# Side-chain edits in an antibody Fv modelled against a Pollicipes pollicipes protein

The starting design was an antibody Fv that sat, in the model, across several strands and connecting loops of the sodium/calcium exchanger regulatory protein 1-like from Pollicipes pollicipes. All structures and binding changes described here came from computation, and none was measured at the bench.

Target sequence: MVDYNGSYTLVSSDNFDEFLKAMGASAVMRTAAQVGKPTIHVSVSGDHWKLRQTTKLSSTSMEFDVGVPRHLSAPGGASVTSVITKERDRLIEKRTGADKNPETVREFTSSQLKVTLKVDDVVCVRVFQKQ

Starting Fv: VH: DVQLQESGPSLVKPSQTLSLTCSVTGDSVSSAFWSWIRKFPGNRLEYMGYVDTDGDAYYNPSLKSRISITRDTSKNQYYLDLNSVTTEDTATYYCANRALSYWGQGTLVTVSA VL: DIVLTQSPATLSVTPGNSVSLSCRASQSKEIIVHWYQQKSHESPRLLIKANYERASGIPSRFSGSGSGTDFTLSINSVETEDFGMYFCQQNTDYTATFGGGTKLEIK

Folding the sequences together gives this model.
């Protein structure tokens, strides 16, 4: 059984700039988003998950229950719905309600977390090593 | 893994407060969201509400004037208080996580004069 | 509020035969339905997560399908241990709702 709890530090990133471009991020925002090597801290209690992403300059977090929708506010007041489901060791996040609705798959092994981001025909893969 | 156990009185008089405890083992009560659900005679299930990791509670609108869900992190427990009960509140009460994937055994509470 | 309507209310079946249980949602928004089994004197047991994913330890004879407003739990080759109540359920932001249940009983 895979132990999901722990810290996972970025070791490879493929096509992330193109993903951000497809999401409509400006060049300034894309540069800022790619500074440093983020670490994702995973904490799991049953089906309750906390994911905290840190760099030297920032910390963001999200908290979810598997299969329970979350309503997020987008800039401009649009309502975005996010639902994360789990199939074996894969978390599958789907969003609706925005102009661009990416799909995110987070796949765990005993040593790594692989994050696949898809929007339109753009696919980004980021791999994190468990510390 | 996580285990949940309800406790409290099996008989409560009308107009009183029904108070139940859920004891959590295998995890910290502060690490997840925790729910109360009840099943009426006739097999109807009703979600009552939950308490989040900050200790804030969220309730089914049908109950919000009468319900309180709280927790005590030092005892690793969370609680249901349902005020002003009537015989219509007779049910089996369950604690569960927010995703409803782990359930306690349930406890029957009868409201009777 | 979303209402889940289960049909039939009671389903009689001879062990070995297959059945389908229906759950219909009052709204066609993008909802996710979960399925539970509850036998007499037991707590609900999660069978199917997110329309079609079997929960851990659930036999492969159970499967879920559907989208939109129509969701189905299928049991291939019903076994005697499968008799009991079945509920569909969905989550909203701060609550959850359950269907009224289908009683699966021996014919």
């Amino acid at each position: 059984m895979v132990d999901y709890n722990g810290s996972y530090t970025l070791v490879s990133s493929d096509n992330f700039d193109e993903f951000l471009k497809a999401m409509g991020a400006s060049a300034v925002m894309r540069t800022a988003a790619q500074v440093g090597k983020p670490t994702i801290h995973v904490s799991v209690s049953g089906d309750h998950w906390k994911l905290r992403q840190t760099t030297k300059l920032s910390s963001t977090s999200m908290e979810f229950d598997v299969g329970v929708p979350r309503h997020l506010s987008a800039p401009g007041g649009a309502s975005v719905t996010s639902v994360i489901t789990k199939e074996r060791d894969r978390l599958i996040e789907k969003r609706t309600g925005a102009d661009k609705n990416p799909e995110t798959v987070r796949e765990f092994t005993s040593s790594q977390l692989k994050v696949t981001l898809k929007v339109d025909d753009v696919v980004c893969v980021r791999v994190f090593q468990k510390q | 893994d996580v285990q949940l156990q309800e406790s409290g009185p099996s008989l409560v008089k009308p107009s009183q407060t029904l108070s139940l405890t859920c004891s959590v083992t295998g995890d910290s009560v502060s690490s997840a969201f925790w729910s109360w659900i009840r099943k009426f005679p006739g097999n109807r299930l009703e979600y009552m509400g939950y308490v989040d990791t900050d200790g804030d509670a969220y309730y089914n609108p049908s109950l919000k004037s009468r319900i309180s869900i709280t927790r005590d992190t030092s005892k690793n427990q969370y609680y249901l208080d349902l005020n002003s009960v009537t015989t219509e509140d007779t049910a089996t009460y369950y604690c569960a996580n927010r995703a409803l994937s782990y359930w306690g055994q349930g406890t029957l509470v009868t409201v009777s004069a | 509020d979303i209402v889940l309507t289960q049909s039939p209310a009671t389903l009689s079946v001879t062990p070995g035969n297959s059945v389908s249980l229906s759950c219909r949602a009052s709204q066609s928004k993008e909802i996710i339905v979960h399925w539970y089994q509850q036998k007499s004197h037991e707590s609900p047991r999660l069978l199917i997560k997110a329309n079609y994913e079997r929960a851990s330890g659930i036999p492969s004879r159970f499967s879920g399908s559907g989208s939109g407003t129509d969701f189905t739990l299928s049991i291939n080759s019903v076994e005697t241990e499968d008799f009991g109540m079945y509920f569909c359920q969905q989550n909203t932001d701060y609550t959850a709702t359950f269907g009224g249940g289908t009683k699966l009983e021996i014919k």

Heavy- and light-chain residues carry the prefixes H: and L:, and unprefixed residues belong to the target. Numbering runs sequentially along each chain and follows no antibody scheme.

The heavy chain covered Ser45 to His48 and the neighboring Glu63 to Val68. In CDR-H1, H:Asp27 hydrogen-bonded to Ser45, H:Ala32 rested against His48, and H:Phe33 lay against His48 and Glu63. H:Thr53 of CDR-H2 also met His48 and hydrogen-bonded to Glu63. In CDR-H3, H:Arg98 lay along Asp65 and Val68, H:Ala99 and H:Ser101 engaged Asp47, and H:Tyr102 covered Gly46.

On the light-chain side, L:Ile32 met Val83, L:Ala50 met Thr85, and L:Glu53 sat against the like-charged Glu87. In CDR-L3, L:Asn91 touched Val68 and hydrogen-bonded to the Gly67 backbone, while L:Asp93 hydrogen-bonded to His71. Each variant was built on the current lead, initially this design, and compared with it.

(1) L:Ala50 to Leu and L:Asp93 to Val together made predicted binding much weaker. The variant could not be placed on the target with confidence, so only the former contacts offer clues. Leucine may have been too large for the space against Thr85 that the CDR-L2 alanine occupied, and valine could not reproduce the aspartate's side-chain hydrogen bond to His71. Either could have been responsible, and neither edit was kept.

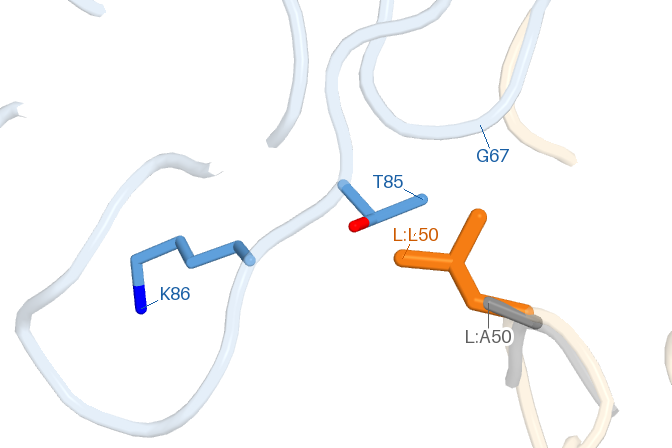
L:Ala50 to Leu, overlaid on the earlier pose near Gly67, Thr85 and Lys86, with the old side chain in gray, the new one in orange and target residues in blue. The close-ups each come from a single predicted structure, whose polar contacts are dashed; the text counts only contacts that most of the models share.

(2) With H:Asn97 to Asp and L:Tyr52 to Asn, the Fv was far less likely to bind, by the model. No reliable pose emerged. The original residues, in CDR-H3 and CDR-L2, had only grazed Asp47 and Glu87, respectively, so lost contacts hardly explained the result. A new negative charge near Asp47 may have been repelled, or either edit may have unsettled its own loop. The starting design remained the current lead.

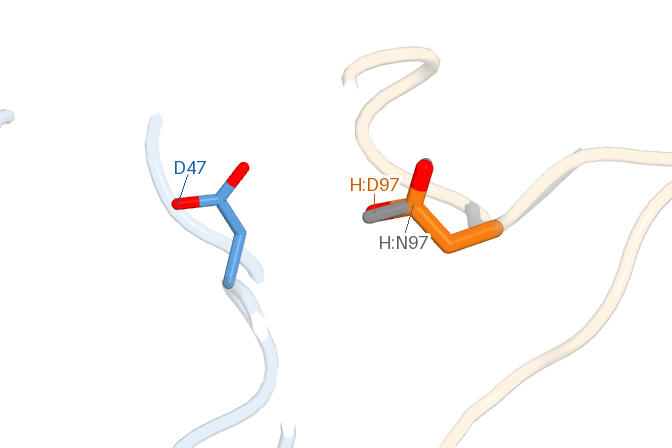
H:Asn97 to Asp beside Asp47, superimposed on the earlier pose.

(3) H:Ser31 to Phe was computed to be unfavorable. The serine, in CDR-H1, had made only glancing contact with Ser45 and His48. The phenylalanine brushed the same residues and Lys50 without settling against any of them. In this pose the large ring seemed to gain little, although the contacts did not show why it did worse than serine. The edit was not adopted.

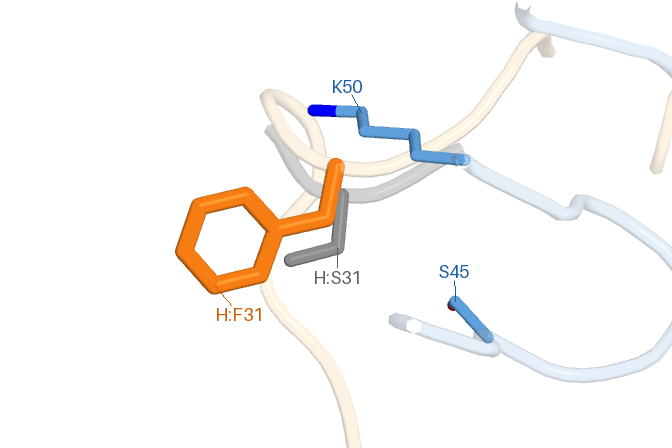
H:Ser31 to Phe, shown with Ser45 and Lys50.

(4) After H:Thr53 to Ser and L:Asp93 to Glu, predicted affinity rose sharply. H:Ser53 retained the hydrogen bond to Glu63 but, lacking threonine's methyl group, no longer pressed against His48. L:Glu93 lay along Pro69, Arg70 and His71 and hydrogen-bonded to both the backbone and the side chain of His71, whereas the aspartate had engaged His71 alone.

The extra methylene plausibly let the acid reach farther along this stretch, where the nearby arginine should also suit a negative charge. Because the edits came together, the gain could not be assigned to either one. Both were carried forward, and this variant became the current lead.

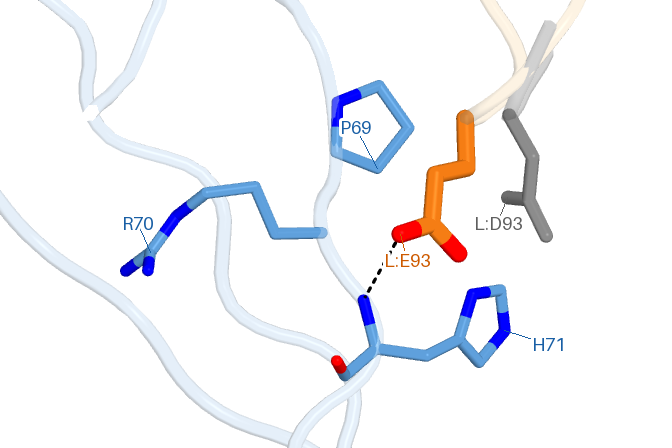
L:Asp93 to Glu alongside Pro69, Arg70 and His71.

(5) The combination of H:Ser53 to Gly and L:Glu93 to Arg was predicted to impair binding severely. The model found no convincing placement for it. Glycine removed the hydroxyl that had bonded to Glu63, and arginine replaced a hydrogen-bond acceptor at His71 with a positive group close to Arg70. Both were plausible liabilities, and both edits were discarded.

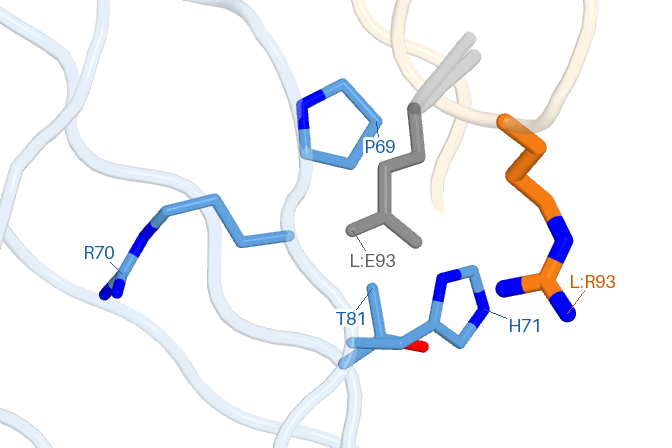
L:Glu93 to Arg, laid onto the earlier pose with Pro69, Arg70, His71 and Thr81.

(6) L:Glu93 to Trp lowered predicted affinity. The indole still lay against Arg70 and His71, but the hydrogen bonds to His71 and the contact with Pro69 were gone. Across the interface, H:Tyr102 also came away from Gly46. This single edit suggested that covering the patch with a large ring was no substitute for the glutamate's polar interactions, and L:Glu93 was retained.

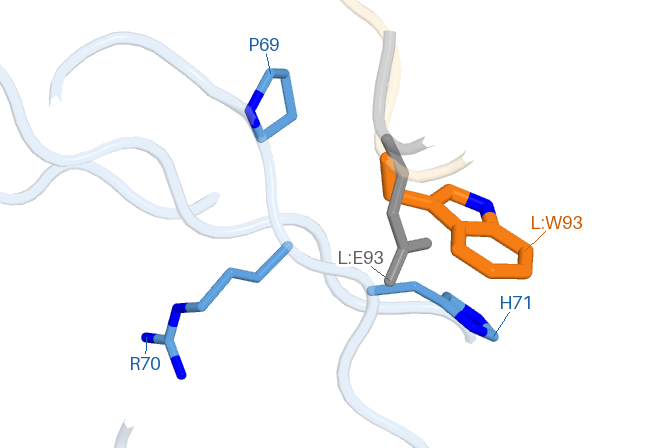
L:Glu93 to Trp next to Pro69, Arg70 and His71.

(7) H:Ser31 to Lys, paired with L:Glu93 to Tyr, was computed to be strongly unfavorable. The pose was too uncertain for new contacts to be read. In the current lead, H:Ser31 skimmed Ser45, His48 and Lys50, so a lysine there might have faced repulsion from Lys50. Tyrosine, like tryptophan, removed the carboxylate that had bonded to His71. Their separate effects were unknown, and the current lead stood.

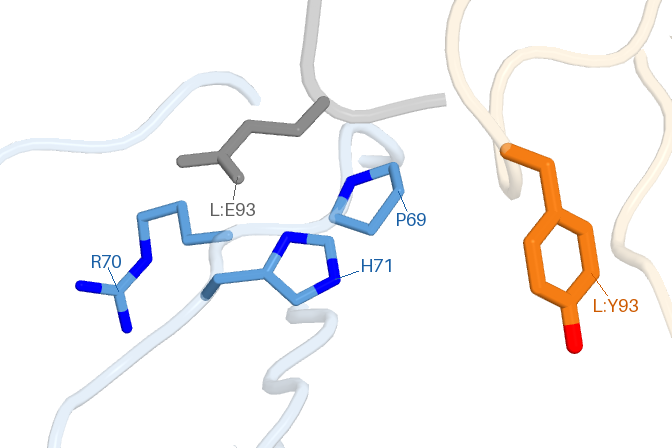
L:Glu93 to Tyr, superimposed on the earlier pose near Pro69, Arg70 and His71.

(8) H:Ala32 to Gly left the Fv less likely to bind, by the model. Without the methyl group, this CDR-H1 position kept only marginal contact with His48. The light chain was affected too: L:Asn91 lost its hydrogen bond to the Gly67 backbone, and L:Glu93 exchanged its bonds to His71 for one to Thr81. The alanine may therefore have helped to seat the whole Fv, through its fit against His48 or by keeping the loop less flexible. It was left in place.

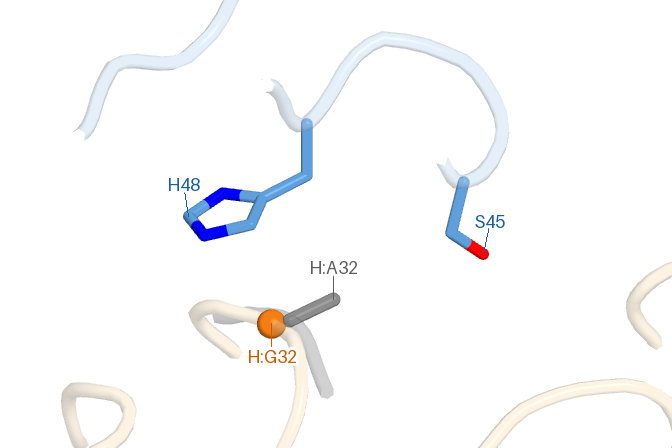
H:Ala32 to Gly, shown with Ser45 and His48.

(9) H:Ser31 to Phe, now made on the current lead carrying H:Ser53 and L:Glu93, was predicted to improve binding. Where serine had only skimmed the surface, phenylalanine settled against Ser43, Val44, Ser45, His48 and Lys50, and backbone hydrogen bonding linked it to His48 and Lys50. A flat ring is well suited to lying across short strand residues and the aliphatic stem of a lysine.

The same edit had been unfavorable in variant 3, so its value depended on the background. One possibility is that trimming H:Thr53, which had also touched His48, let CDR-H1 sit closer, but an influence of L:Glu93 could not be excluded. H:Phe31 was carried forward in the new current lead.

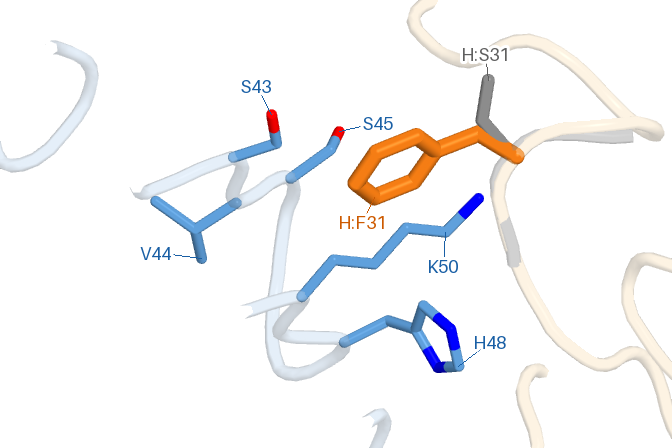
H:Ser31 to Phe with Ser43, Val44, Ser45, His48 and Lys50.

(10) For H:Phe33 to Lys with L:Asn91 to Trp, predicted binding was weaker. The lysine stayed against His48 but lost the ring's contact with Glu63, and formed no salt bridge despite its complementary charge. The tryptophan touched Val68 and Pro69 but gave up the hydrogen bond to the Gly67 backbone. L:Glu93 meanwhile lost its hold on Pro69, Arg70 and the His71 backbone, perhaps crowded by the nearby indole. Neither edit could be singled out, and neither was kept.

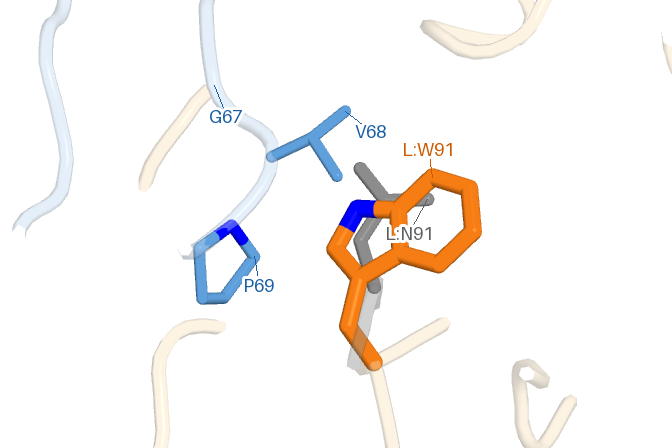
L:Asn91 to Trp beside Gly67, Val68 and Pro69.

(11) H:Tyr102 to Phe left predicted affinity essentially unchanged. The phenylalanine covered Gly46 as the tyrosine had, suggesting that the ring made this CDR-H3 contact and the hydroxyl was dispensable. Elsewhere, L:Tyr52 moved against Glu87 and hydrogen-bonded to it, with no evident net benefit. The current lead kept its tyrosine.

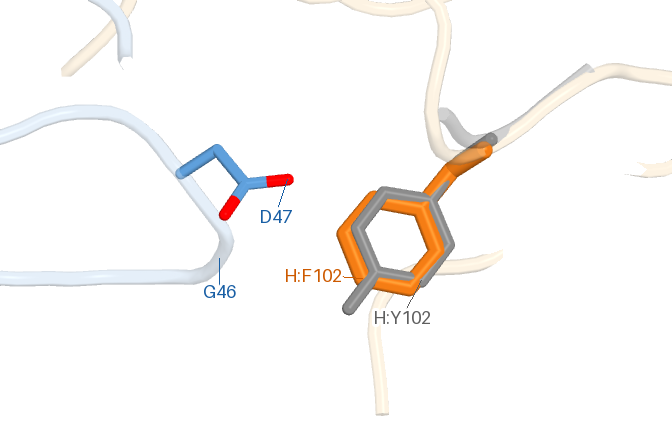
H:Tyr102 to Phe near Gly46 and Asp47.

(12) When H:Asp27 to Gln was combined with H:Ala32 to Glu, predicted affinity fell steeply. The glutamine preserved the hydrogen bond to Ser45. The glutamate still met His48 but brought its negative charge close to Asp65, and L:Glu53 lost contact with Glu87. Repulsion and added bulk at H:32 offered the readier explanation, although that edit was not tested alone. The pair was rejected.

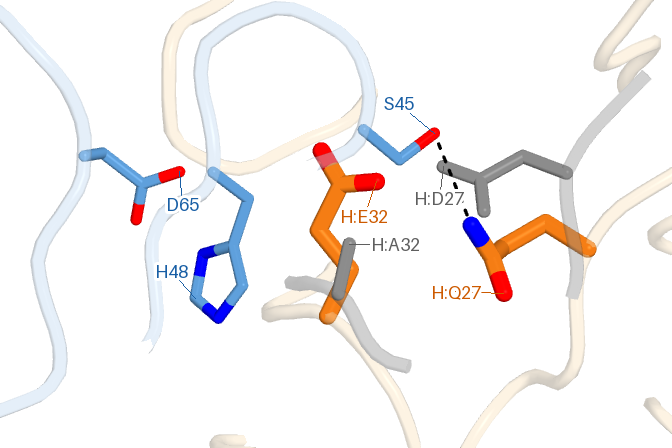
H:Ala32 to Glu and H:Asp27 to Gln, shown with Ser45, His48 and Asp65.

(13) H:Phe33 to Val and L:Thr92 to Asn made the Fv much less likely to bind, by the model. The short, branched valine only grazed His48 and Asp65, where phenylalanine had rested firmly against His48 and Glu63. In CDR-L3, asparagine remained as peripheral to Val68 and Pro69 as threonine had been. The visible loss was thus at H:33, though a contribution from the light-chain edit remained possible. The current lead was unchanged.

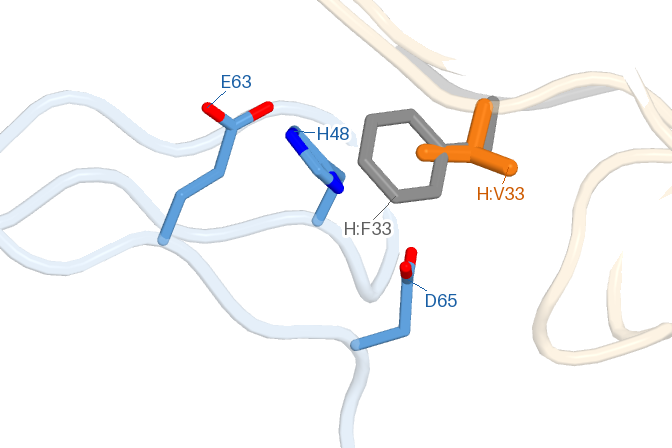
H:Phe33 to Val with His48, Glu63 and Asp65.

(14) H:Arg98 to Phe was computed to be highly unfavorable. The model could no longer settle on a pose. The arginine had extended from CDR-H3 along Asp65 and Val68, presenting a flexible, positively charged side chain to an acidic part of the target. A rigid, neutral ring probably matched neither the shape nor the charge of that site, and the arginine was retained.

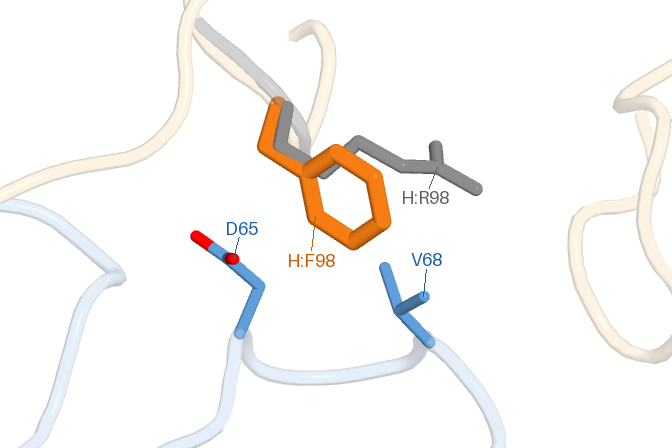
H:Arg98 to Phe, overlaid on the earlier pose beside Asp65 and Val68.

(15) H:Asp27 to Asn together with L:Asn91 to Ile was predicted to impair binding. Asparagine at H:27 maintained the hydrogen bond to Ser45, as glutamine had. Isoleucine kept the Val68 contact but had no polar group to offer the Gly67 backbone, and L:Glu93 slipped off Pro69. The resemblance to variant 10 pointed toward a polar requirement at L:91, but both variants included a second edit. Neither change was taken forward.

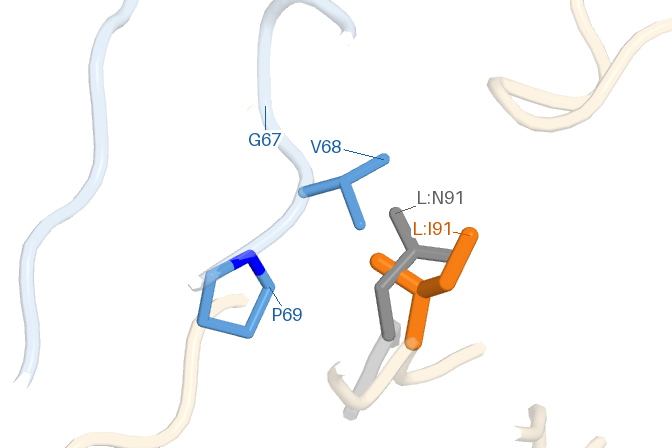
L:Asn91 to Ile near Gly67, Val68 and Pro69.

(16) With H:Ala32 to Leu, predicted binding was far weaker. Leucine still touched His48, but the surrounding interface rearranged. H:Ala99 moved from Asp47 to Asp65, L:Ala50 left Thr85, and L:Glu53 left Glu87. A new salt bridge between L:Lys49 and Asp47 did not compensate. Taken with the glycine and glutamate variants, this suggested a space that fitted a methyl group, with anything larger shifting the Fv. The alanine stayed.

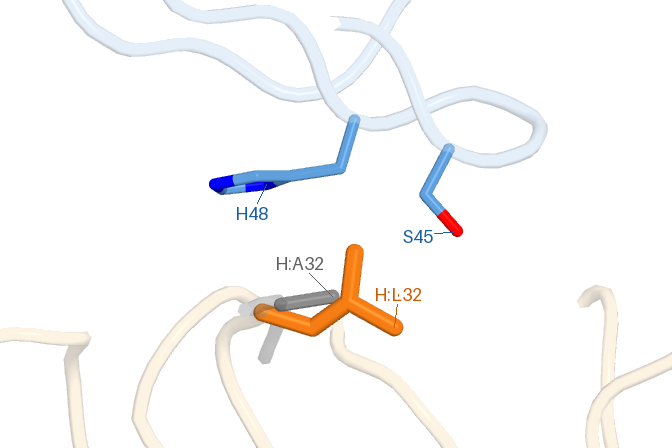
H:Ala32 to Leu, shown with Ser45 and His48.

(17) H:Phe33 to Leu caused a large fall in predicted affinity. No dependable pose was obtained. Leucine preserved hydrophobic character, so the flat aromatic face that had lain against His48 and Glu63 was probably what mattered. That reading also fitted the lysine and valine variants, and the edit was not kept.

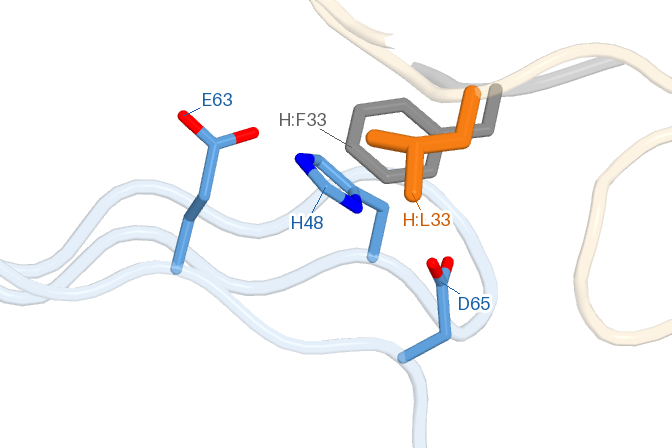
H:Phe33 to Leu, laid onto the earlier pose with His48, Glu63 and Asp65.

The best design overall was variant 9, which differed from the start by H:Ser31 to Phe, H:Thr53 to Ser and L:Asp93 to Glu. Its interface was modelled with confidence, and its predicted binding was much stronger than that of the starting design.

Final Fv: VH: DVQLQESGPSLVKPSQTLSLTCSVTGDSVSFAFWSWIRKFPGNRLEYMGYVDSDGDAYYNPSLKSRISITRDTSKNQYYLDLNSVTTEDTATYYCANRALSYWGQGTLVTVSA VL: DIVLTQSPATLSVTPGNSVSLSCRASQSKEIIVHWYQQKSHESPRLLIKANYERASGIPSRFSGSGSGTDFTLSINSVETEDFGMYFCQQNTEYTATFGGGTKLEIK

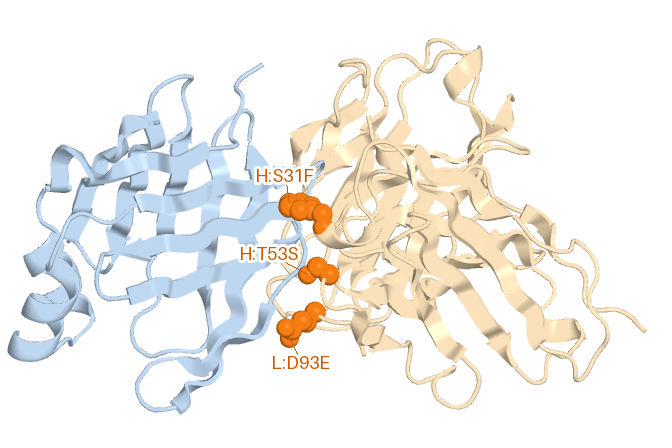
The complete final complex, with the target in pale blue, the Fv in pale orange and the side chains that differ from the start as orange spheres.

The predictions favored a binder that fitted closely around His48 and also reached Pro69 to His71. Around His48, they preferred phenylalanine at H:33, alanine at H:32 and, once H:Ser53 and L:Glu93 were present, phenylalanine at H:31 across Ser43 to Lys50. They also favored arginine at H:98 along Asp65 and Val68, and glutamate at L:93 with its carboxylate bonded to His71. Support for a small hydroxyl at H:53 facing Glu63, and for asparagine at L:91 facing the Gly67 backbone, came only from paired edits. Either tyrosine or phenylalanine served at H:102 over Gly46.

The models argued against enlarging or removing the methyl at H:32, replacing the ring at H:33 with a nonaromatic side chain, and trading H:Arg98 or L:Glu93 for an aromatic residue. More tentatively, they disfavored acids near Asp47 or Asp65 and bases near Lys50 or Arg70.